A lysine stands beside a patch of alanine, leucine and valine on the target, an Hda lid domain-containing protein from Alphaproteobacteria, offering a charge at the rim of a greasy surface. A 64-residue minibinder covers this site with its first and third helices. All structures and outcomes here are computed, and none comes from an experiment.

Target: MQPAQIPMNFQFRAATGREDFLVTPANEDAVAWIDKWPDWPMRSLLLVGPSGSGKTHLTQVWQTRNDAQIIEAGKLDHLGIEEISRLAAGPLAIEDIGPGLKEDILFHLFNLVQEKGGSLLLTALSPPGAWGLTLADLSSRLGTVPIGRIDEPDDALFAALVVKLFSDRQLAVTPDVVQYIVQRLERSFAEARRFVMRLDNSALAKKRKITISLLREVFKEEQG

Starting binder: SDEEKLVNMMQNPEEVAKAAGLGKFTGYDKLSKKKKTNIAIAIIQYHQSGDKKEFEKSLKEVYS

Structure prediction before any mutation:
């Protein structure tokens, strides 16, 4: 019989590697497109999915393969002409595209990426039709970019992942505990693993069973 | 990995039950969120223990 616990100091690593990104039916389309890099039509890819779906995590997984620069869409106008040209020669991600996009800068980046042989990964909550685009040339260009869709795993799959993580630690939990977590936690494998470890450590330190009462305390502590 | 096996099993919960020799439990897609979660828990417990009797009990409770 092995000990029921994993040493606590191992739980603080950032969850940015490919082994920490679990492929599911909800994200397999997006993962397949990421895996085709650098062979993207127009050297570009758009990831679309809701908050918490893992767009940022998948972008970071891609970054580990190529050291891509990641820039928030809202900060595009902070870039000078020389920096834009340099970034276009390599892998570049523009995150959180939406209303207020600096359209002329993005369109210029599309052209430079083609010219200089870089790669352009874009992420957004919604398809381009919802961004309020006014530049027809940009709208036309975005129509040729492949879209990788990424959604949250369904409740049942996420519950199963949570149960498996508790079971790996030899922790018995009730369905009510699992449901409570599923309803409140960001739906990624990395977050589930982090939270289960956090909860296990809290229960051990306080010598308490894993109950709804303990869950409320842990969630409150993370918010505060 | 074990998580990938879990993802695969959860794509077809009804086939997990069939492979366990427990007949057909159909209509999974129409089950409530709570019932789908209970099936997920049952699948994991069955995968780890091999206890067909307990798995069947869980399925019958969900589909009753």
């Amino acid at each position: 019989m092995q000990p029921a616990q994993i040493p606590m100091n191992f739980q603080f690593r950032a969850a940015t590697g490919r082994e920490d990104f679990l492929v599911t039916p909800a994200n397999e389309d997006a993962v397949a497109w990421i895996d085709k890099w650098p062979d993207w039509p127009m050297r570009s890819l758009l990831l679309v999915g809701p908050s918490g779906s893992g767009k940022t995590h998948l972008t970071q997984v891609w970054q580990t393969r190529n050291d891509a620069q990641i820039i928030e869409a809202g900060k595009l106008d902070h870039l000078g002409i020389e920096e834009i040209s340099r970034l276009a020669a390599g892998p570049l991600a523009i995150e959180d595209i939406g209303p207020g996009l600096k359209e002329d800068i993005l369109f210029h980046l599309f052209n430079l990426v083609q010219e200089k042989g870089g790669s352009l990964l874009l992420t957004a909550l919604s398809p381009p039709g919802a961004w309020g685009l006014t530049l027809a040339d940009l709208s036309s260009r975005l129509g040729t970019v492949p879209i990788g869709r990424i959604d949250e795993p369904d409740d049942a799959l996420f519950a199963a992942l949570v149960v498996k993580l508790f079971s790996d630690r030899q922790l018995a939990v009730t369905p009510d505990v699992v449901q409570y977590i599923v309803q409140r936690l960001e739906r990624s494998f990395a977050e589930a693993r982090r939270f289960v470890m956090r909860l296990d450590n809290s229960a051990l330190a306080k010598k308490r069973k894993i109950t709804i009462s303990l869950l409320r305390e842990v969630f409150k502590e993370e918010q505060g | 990995s074990d998580e990938e096996k879990l993802v695969n099993m959860m794509q077809n919960p009804e086939e997990v039950a069939k492979a366990a020799g427990l007949g057909k439990f159909t209509g999974y897609d129409k089950l409530s969120k709570k019932k789908k979660t209970n099936i997920a828990i049952a699948i994991i417990q069955y995968h780890q223990s091999g206890d067909k009797k307990e798995f069947e009990k869980s399925l019958k409770e969900v589909y009753s």

Each step changes the binder and is compared with the reference, the best design so far.

Problem 1. In binder helix 1, Glu4 grazes target Leu22, while Met10 rests on target Ala156, Leu157 and Ala160. What does Glu4→Gln/Met10→Val do?

Solution. It is predicted to strengthen binding greatly and becomes the reference. The binder shifts, Gln4 hydrogen-bonds to the backbone of target Val23, and Val10 keeps methionine's partners. Binder Glu3 gains a salt bridge to target Arg193, though some packing elsewhere is lost. The new bonds or the compact valine may improve the fit, but neither change is tested alone.

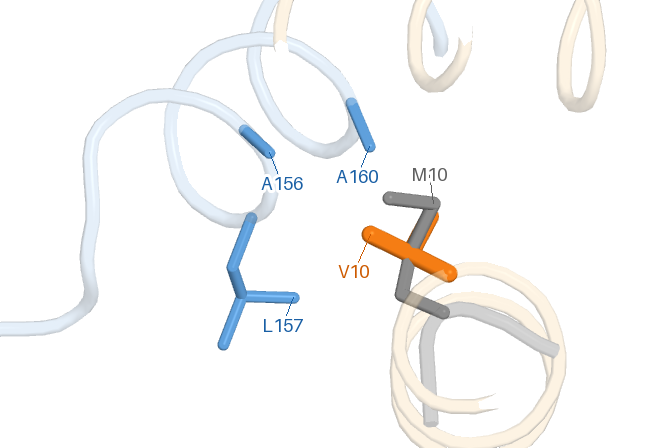
Met10→Val beside target Ala156, Leu157 and Ala160, with the old binder overlaid on the new pose, the old side chain gray, the new orange and target residues blue. These views use one predicted model apiece and draw its polar contacts as dashes; the text follows the consensus of the predictions, so the two can differ.

Problem 2. In binder helix 3, Ala40 meets target Ala156, and Ile41 sits against target Val163, Pro175 and Val178. How does Ala40→Leu/Ile41→Trp fare?

Solution. It ranks far lower. No reliable pose emerges, perhaps because one or both larger side chains cannot fit.

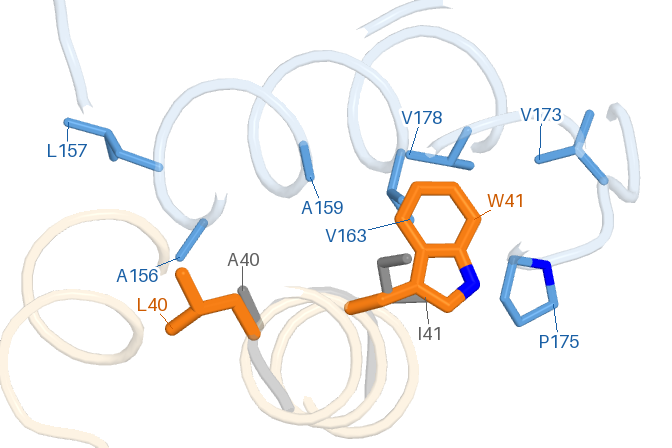
Ala40→Leu/Ile41→Trp overlaid on the earlier pose, near target Ala156, Val163, Pro175 and Val178.

Problem 3. Binder Thr37 lies against target Gln179. What follows from Thr37→Ile?

Solution. Predicted binding weakens. Ile37 additionally reaches target Asp155 and Ala159, and the pose moves. A wholly nonpolar side chain may suit these partly polar surroundings poorly, despite touching more of them.

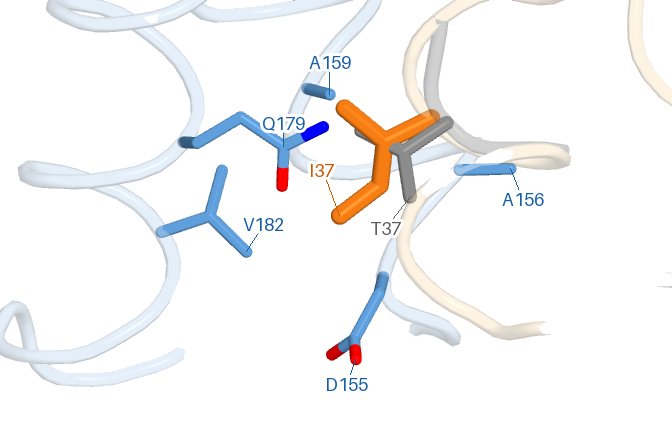
Thr37→Ile among target Asp155, Ala159 and Gln179.

Problem 4. Binder Asn38 hydrogen-bonds to target Gln179. Where does Asn38→Asp rank?

Solution. It ranks lower. The hydrogen bond survives, so the cost may lie in bringing a negative charge to the interface.

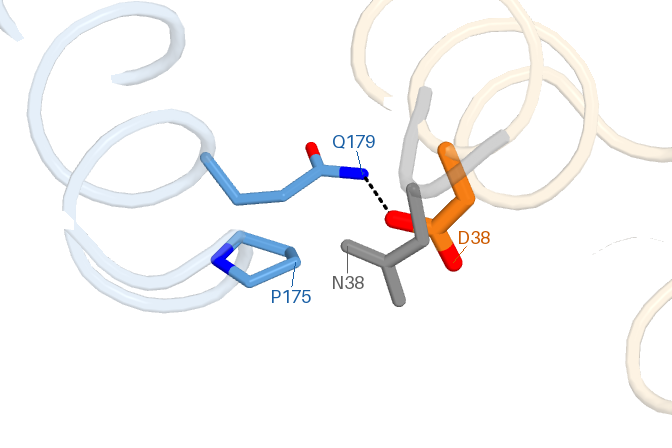
Asn38→Asp beside target Pro175 and Gln179.

Problem 5. Binder Asn8 touches target Met8, and binder Thr37 touches target Gln179. What is the effect of Asn8→Trp/Thr37→His?

Solution. The pair is predicted to weaken binding sharply. The binder cannot be placed with confidence, and either ring could be crowding the interface.

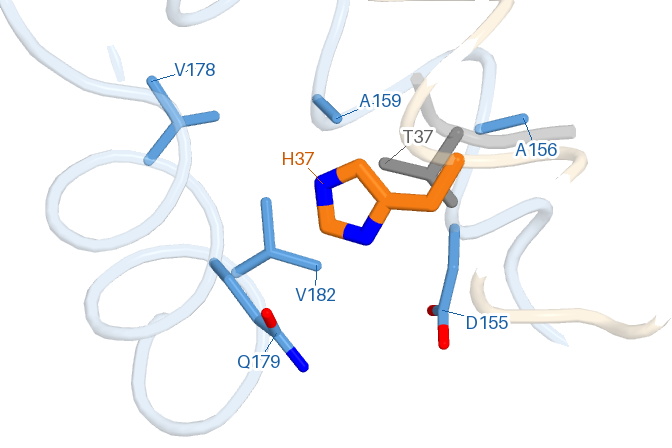
Thr37→His near target Asp155, Ala159 and Gln179.

Problem 6. Binder Glu3 forms salt bridges with target Lys164 and Arg193, touches target Phe189 and lies near the like charge of target Asp168. Binder Val7 contacts target Leu22 and Leu157. How does Glu3→Ile/Val7→Tyr compare?

Solution. This variant ranks much lower. Ile3 trades its predecessor's contacts for target Leu22, while Tyr7 adds target Thr24. Tyrosine's bulk and hydroxyl may fit this hydrophobic patch badly, though that cannot be separated from the lost salt bridges.

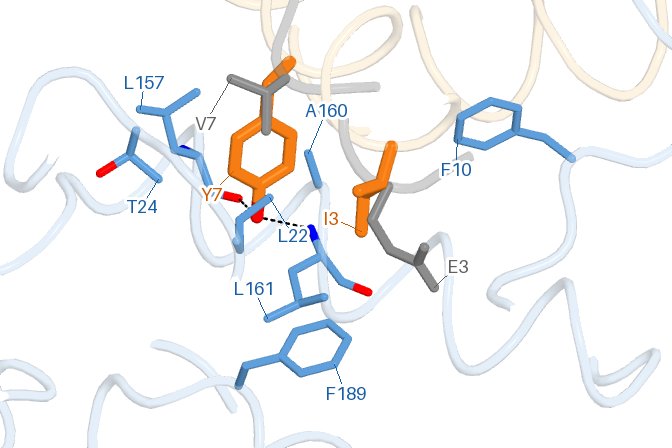
Glu3→Ile/Val7→Tyr with target Leu22, Thr24, Leu157 and Phe189.

Problem 7. Binder Gln11 leans on target Pro25, and binder Thr37 on target Gln179. What does Gln11→Met/Thr37→Ile bring?

Solution. Weaker binding is predicted. Met11 adds target Leu157, and Ile37 again adds target Asp155 and Ala159. Since Thr37→Ile alone also ranks lower, methionine need not be harmful, but it does not rescue the design.

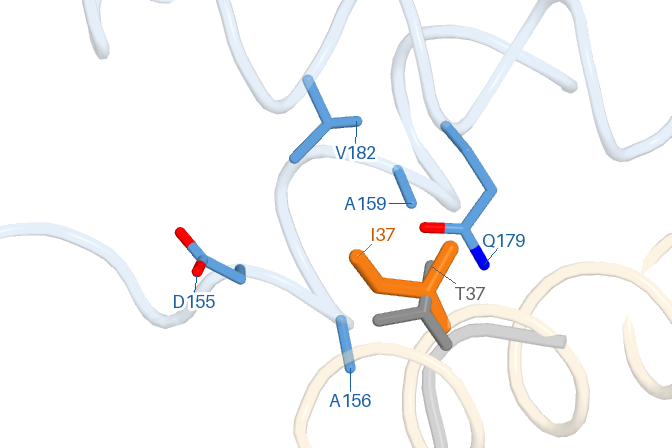
Thr37→Ile facing target Asp155, Ala159 and Gln179.

Problem 8. Binder Ile44 lies over target Ala160, Val163 and Lys164, while Gly50, in a binder loop, brushes target Met1. What happens with Ile44→Trp/Gly50→Ile?

Solution. The design ranks far lower and has no dependable pose. Tryptophan may be too large to sit against the target helix, or the loop may need glycine's flexibility.

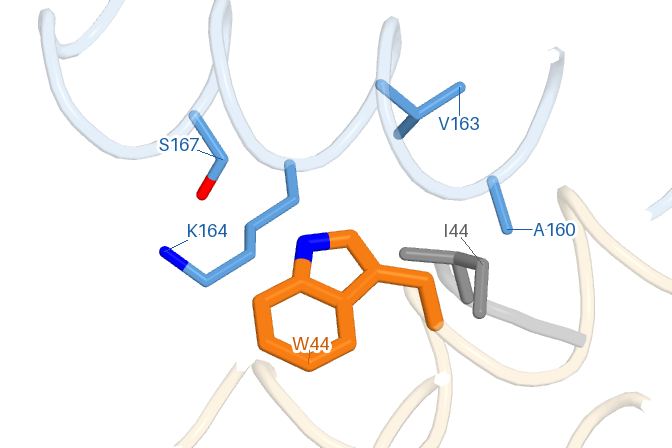
Ile44→Trp beside target Ala160, Val163, Lys164 and Ser167.

Problem 9. Binder Val7 meets target Leu22 and Leu157, and binder Met9 meets target Ile6. How does Val7→Phe/Met9→Phe fare?

Solution. It is predicted to weaken binding. Phe7 extends to target Ala160 and Leu161, and Phe9 to target Phe10, while binder Glu3 leaves target Phe189. The broader contact does not explain the result, though an aromatic ring at position 7 may be too bulky, as in step 6.

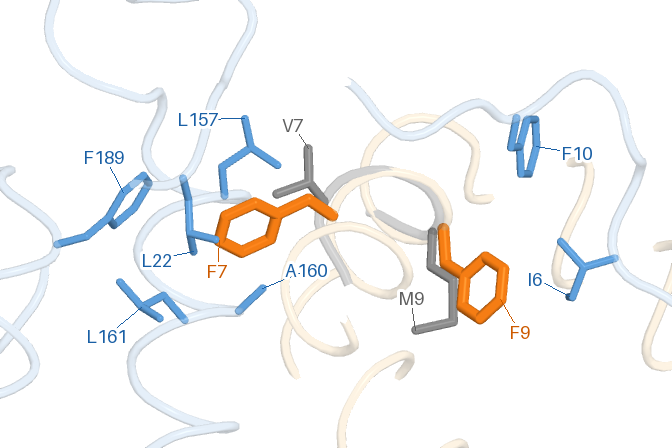
Val7→Phe/Met9→Phe among target Ile6, Phe10, Leu22 and Leu157.

Problem 10. Binder Gln4 hydrogen-bonds to the backbone of target Val23, and binder Ile41 nestles against target Val163, Pro175 and Val178. What does Gln4→Ile/Ile41→Phe do?

Solution. Predicted binding weakens greatly, and the pose is uncertain. Isoleucine's side chain cannot hydrogen-bond, and phenylalanine may overfill its space, so either could be responsible.

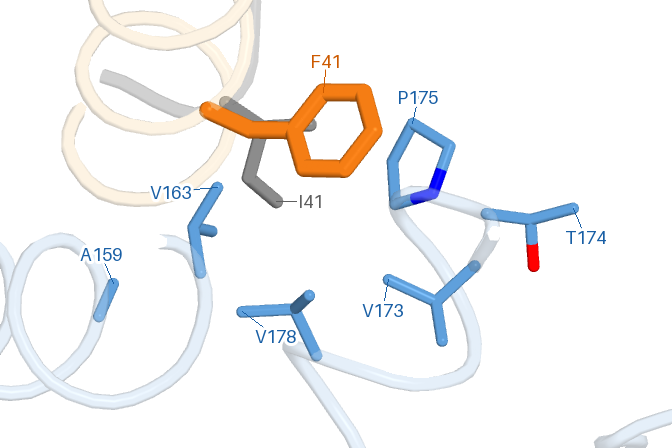
Ile41→Phe near target Val163, Pro175 and Val178.

Problem 11. In binder helix 3, Tyr46 skims target Pro3 and Ala4, and His47 skims the same proline. Where does Tyr46→Leu/His47→Arg rank?

Solution. It ranks far lower, with no trustworthy placement. Such faint contacts do not account for this, and the original residues may instead support the binder's fold.

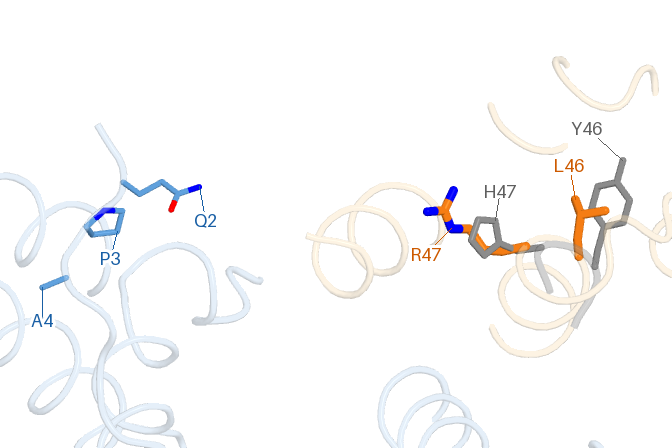
Tyr46→Leu/His47→Arg beside target Gln2, Pro3 and Ala4.

Problem 12. Binder Ile41 spans target Val163, Pro175 and Val178. What comes of Ile41→Thr?

Solution. A large loss of binding is predicted. The binder shifts, and Thr41 retains only target Val163. This single change suggests that a smaller, more polar side chain leaves the hydrophobic pocket poorly filled.

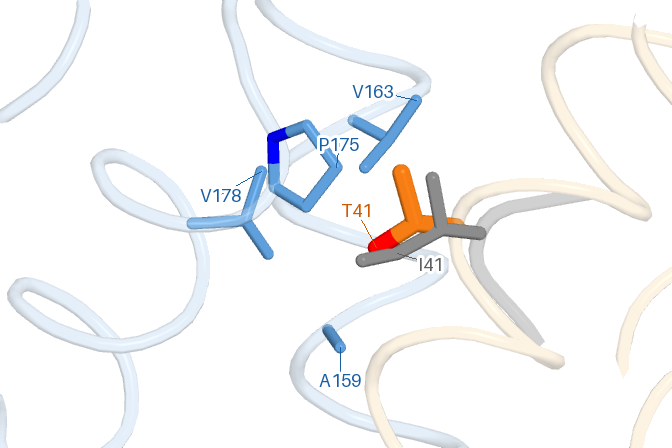
Ile41→Thr with target Ala159, Val163, Pro175 and Val178.

Problem 13. Binder Glu3 pairs with target Lys164 and Arg193, and binder Asn8 touches target Met8. How does Glu3→Val/Asn8→Tyr compare?

Solution. It ranks about level, and the reference stays. Val3 rests against target Lys164, Tyr8 finds no lasting partner, and binder Gln4 loses its hydrogen bond. That bond and the salt bridges therefore seem dispensable here, unless the changes offset each other.

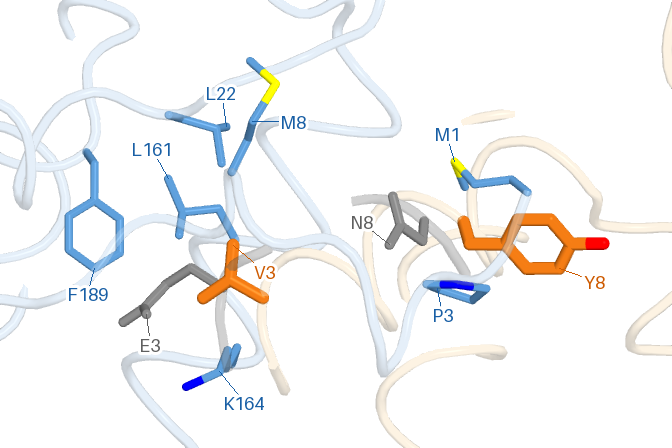
Glu3→Val/Asn8→Tyr near target Met8, Leu22, Lys164 and Phe189.

Problem 14. Glu15, in binder helix 2, has no stable target contact, while binder Ile41 touches target Val163, Pro175 and Val178. What is the effect of Glu15→Lys/Ile41→Val?

Solution. The pair ranks lower. Lys15 also lacks a steady partner, and Val41 keeps only target Val163. Lost reach is the likely cause, as with threonine, although the charge reversal could contribute.

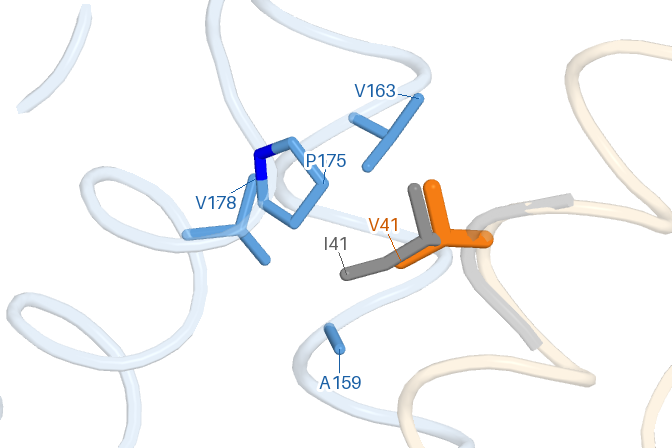
Ile41→Val beside target Val163, Pro175 and Val178.

Problem 15. Ile39, in binder helix 3, makes no persistent contact with the target. What does Ile39→Val do?

Solution. It is predicted to strengthen binding and joins the reference. Val39 also stays off the target, but binder Ile41 gains target Ala159, and binder Gln45 hydrogen-bonds to the backbone of target Val173. Binder Glu3 loses its bridge to target Arg193. The smaller side chain may act indirectly, letting helix 3 settle better.

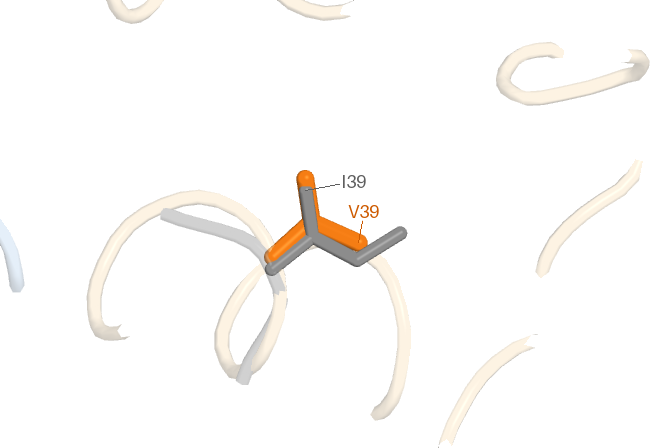
Ile39→Val, with no target residue near enough to draw.

Problem 16. The backbone of binder Lys34 hydrogen-bonds to target Gln179, and binder Ile44 now covers target Ala160 and Val163. How does Lys34→Arg/Ile44→Ala fare?

Solution. It ranks higher, and both changes are carried forward. Arg34 keeps the backbone bond, lies against target Gln179 and adds a salt bridge to target Asp176. Ala44 retains isoleucine's partners. Binder Asp2 and Leu6 gain target Lys164 and Ala160 respectively, while binder Gln48 loses its hydrogen bond to target Ser167. Added charge pairing or a closer approach allowed by alanine could explain the gain.

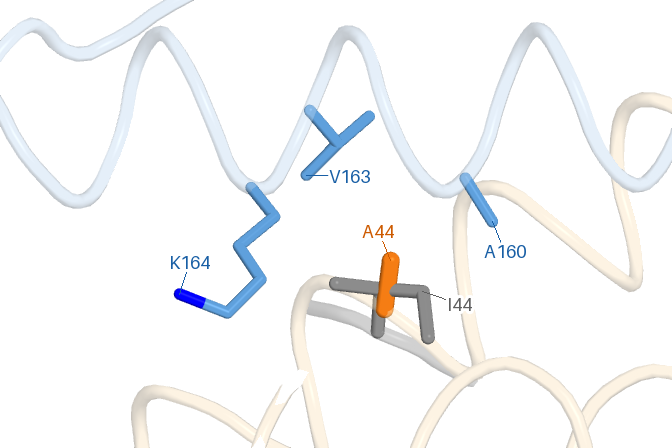
Ile44→Ala over target Ala160, Val163 and Lys164.

Problem 17. Binder Arg34 engages target Asp176 and Gln179, while binder Lys36 just reaches target Ala156. What follows from Arg34→Lys/Lys36→Arg?

Solution. Predicted binding is essentially unchanged, so the reference stands. Lys34 keeps only the backbone bond, and Arg36 remains peripheral. Losing the salt bridge seems to cost little, which points toward Ala44 in step 16 without isolating it.

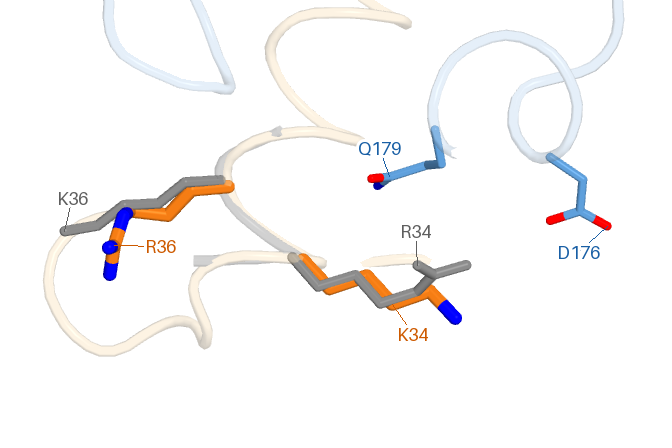
Arg34→Lys/Lys36→Arg with target Asp176 and Gln179.

Problem 18. Binder Gln45 now only grazes target Val163 and Val173, and Val62, in binder helix 4, has no regular target partner. Where does Gln45→Lys/Val62→Ile rank?

Solution. It ranks about the same and is not kept. Lys45 hydrogen-bonds to the backbone of target Val173, while Ile62 stays off the interface. The new bond may do little more than replace one to water.

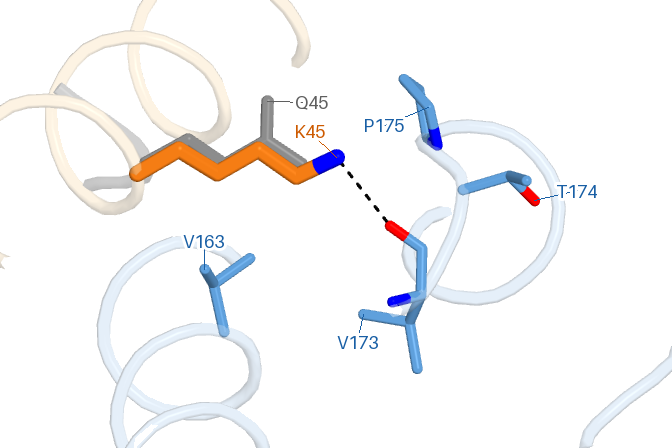
Gln45→Lys near target Val163, Val173 and Pro175.

The best design overall comes from step 16. It carries Glu4→Gln/Met10→Val/Lys34→Arg/Ile39→Val/Ile44→Ala, ranks far higher than the start and has a confidently predicted interface.

Final binder: SDEQKLVNMVQNPEEVAKAAGLGKFTGYDKLSKRKKTNVAIAIAQYHQSGDKKEFEKSLKEVYS

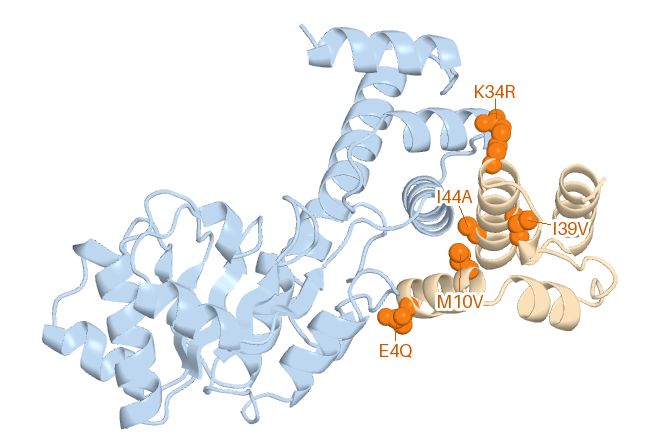
The final complex, with the target pale blue, the binder pale orange and side chains that differ from the start as orange spheres.

Against this target, the predictions favor closely fitted aliphatic side chains. The clearest case is binder Ile41, which spans target Ala159, Val163, Pro175 and Val178, and every variant replacing it ranks lower. Compact binder residues Val7, Val10, Ala40 and Ala44 cover the patch around target Leu22, Ala156, Leu157 and Ala160, and valine is preferred to isoleucine at binder position 39, off the interface.

At the rim, the favored design is polar. Binder Gln4 meets the backbone of target Val23, and neutral binder Thr37 and Asn38 meet target Gln179. Binder Asp2, Glu3, Lys33 and Arg34 pair with target Lys164, Arg193, Asp155 and Asp176 respectively, though the bridges from positions 3 and 34 appear expendable. The predictions argue against isoleucine at binder position 37, aspartate at 38 and shorter side chains at 41. On the less certain evidence of paired changes, they also disfavor aromatic rings at 7, 37, 41 and 44, and replacing binder Tyr46 and His47 together.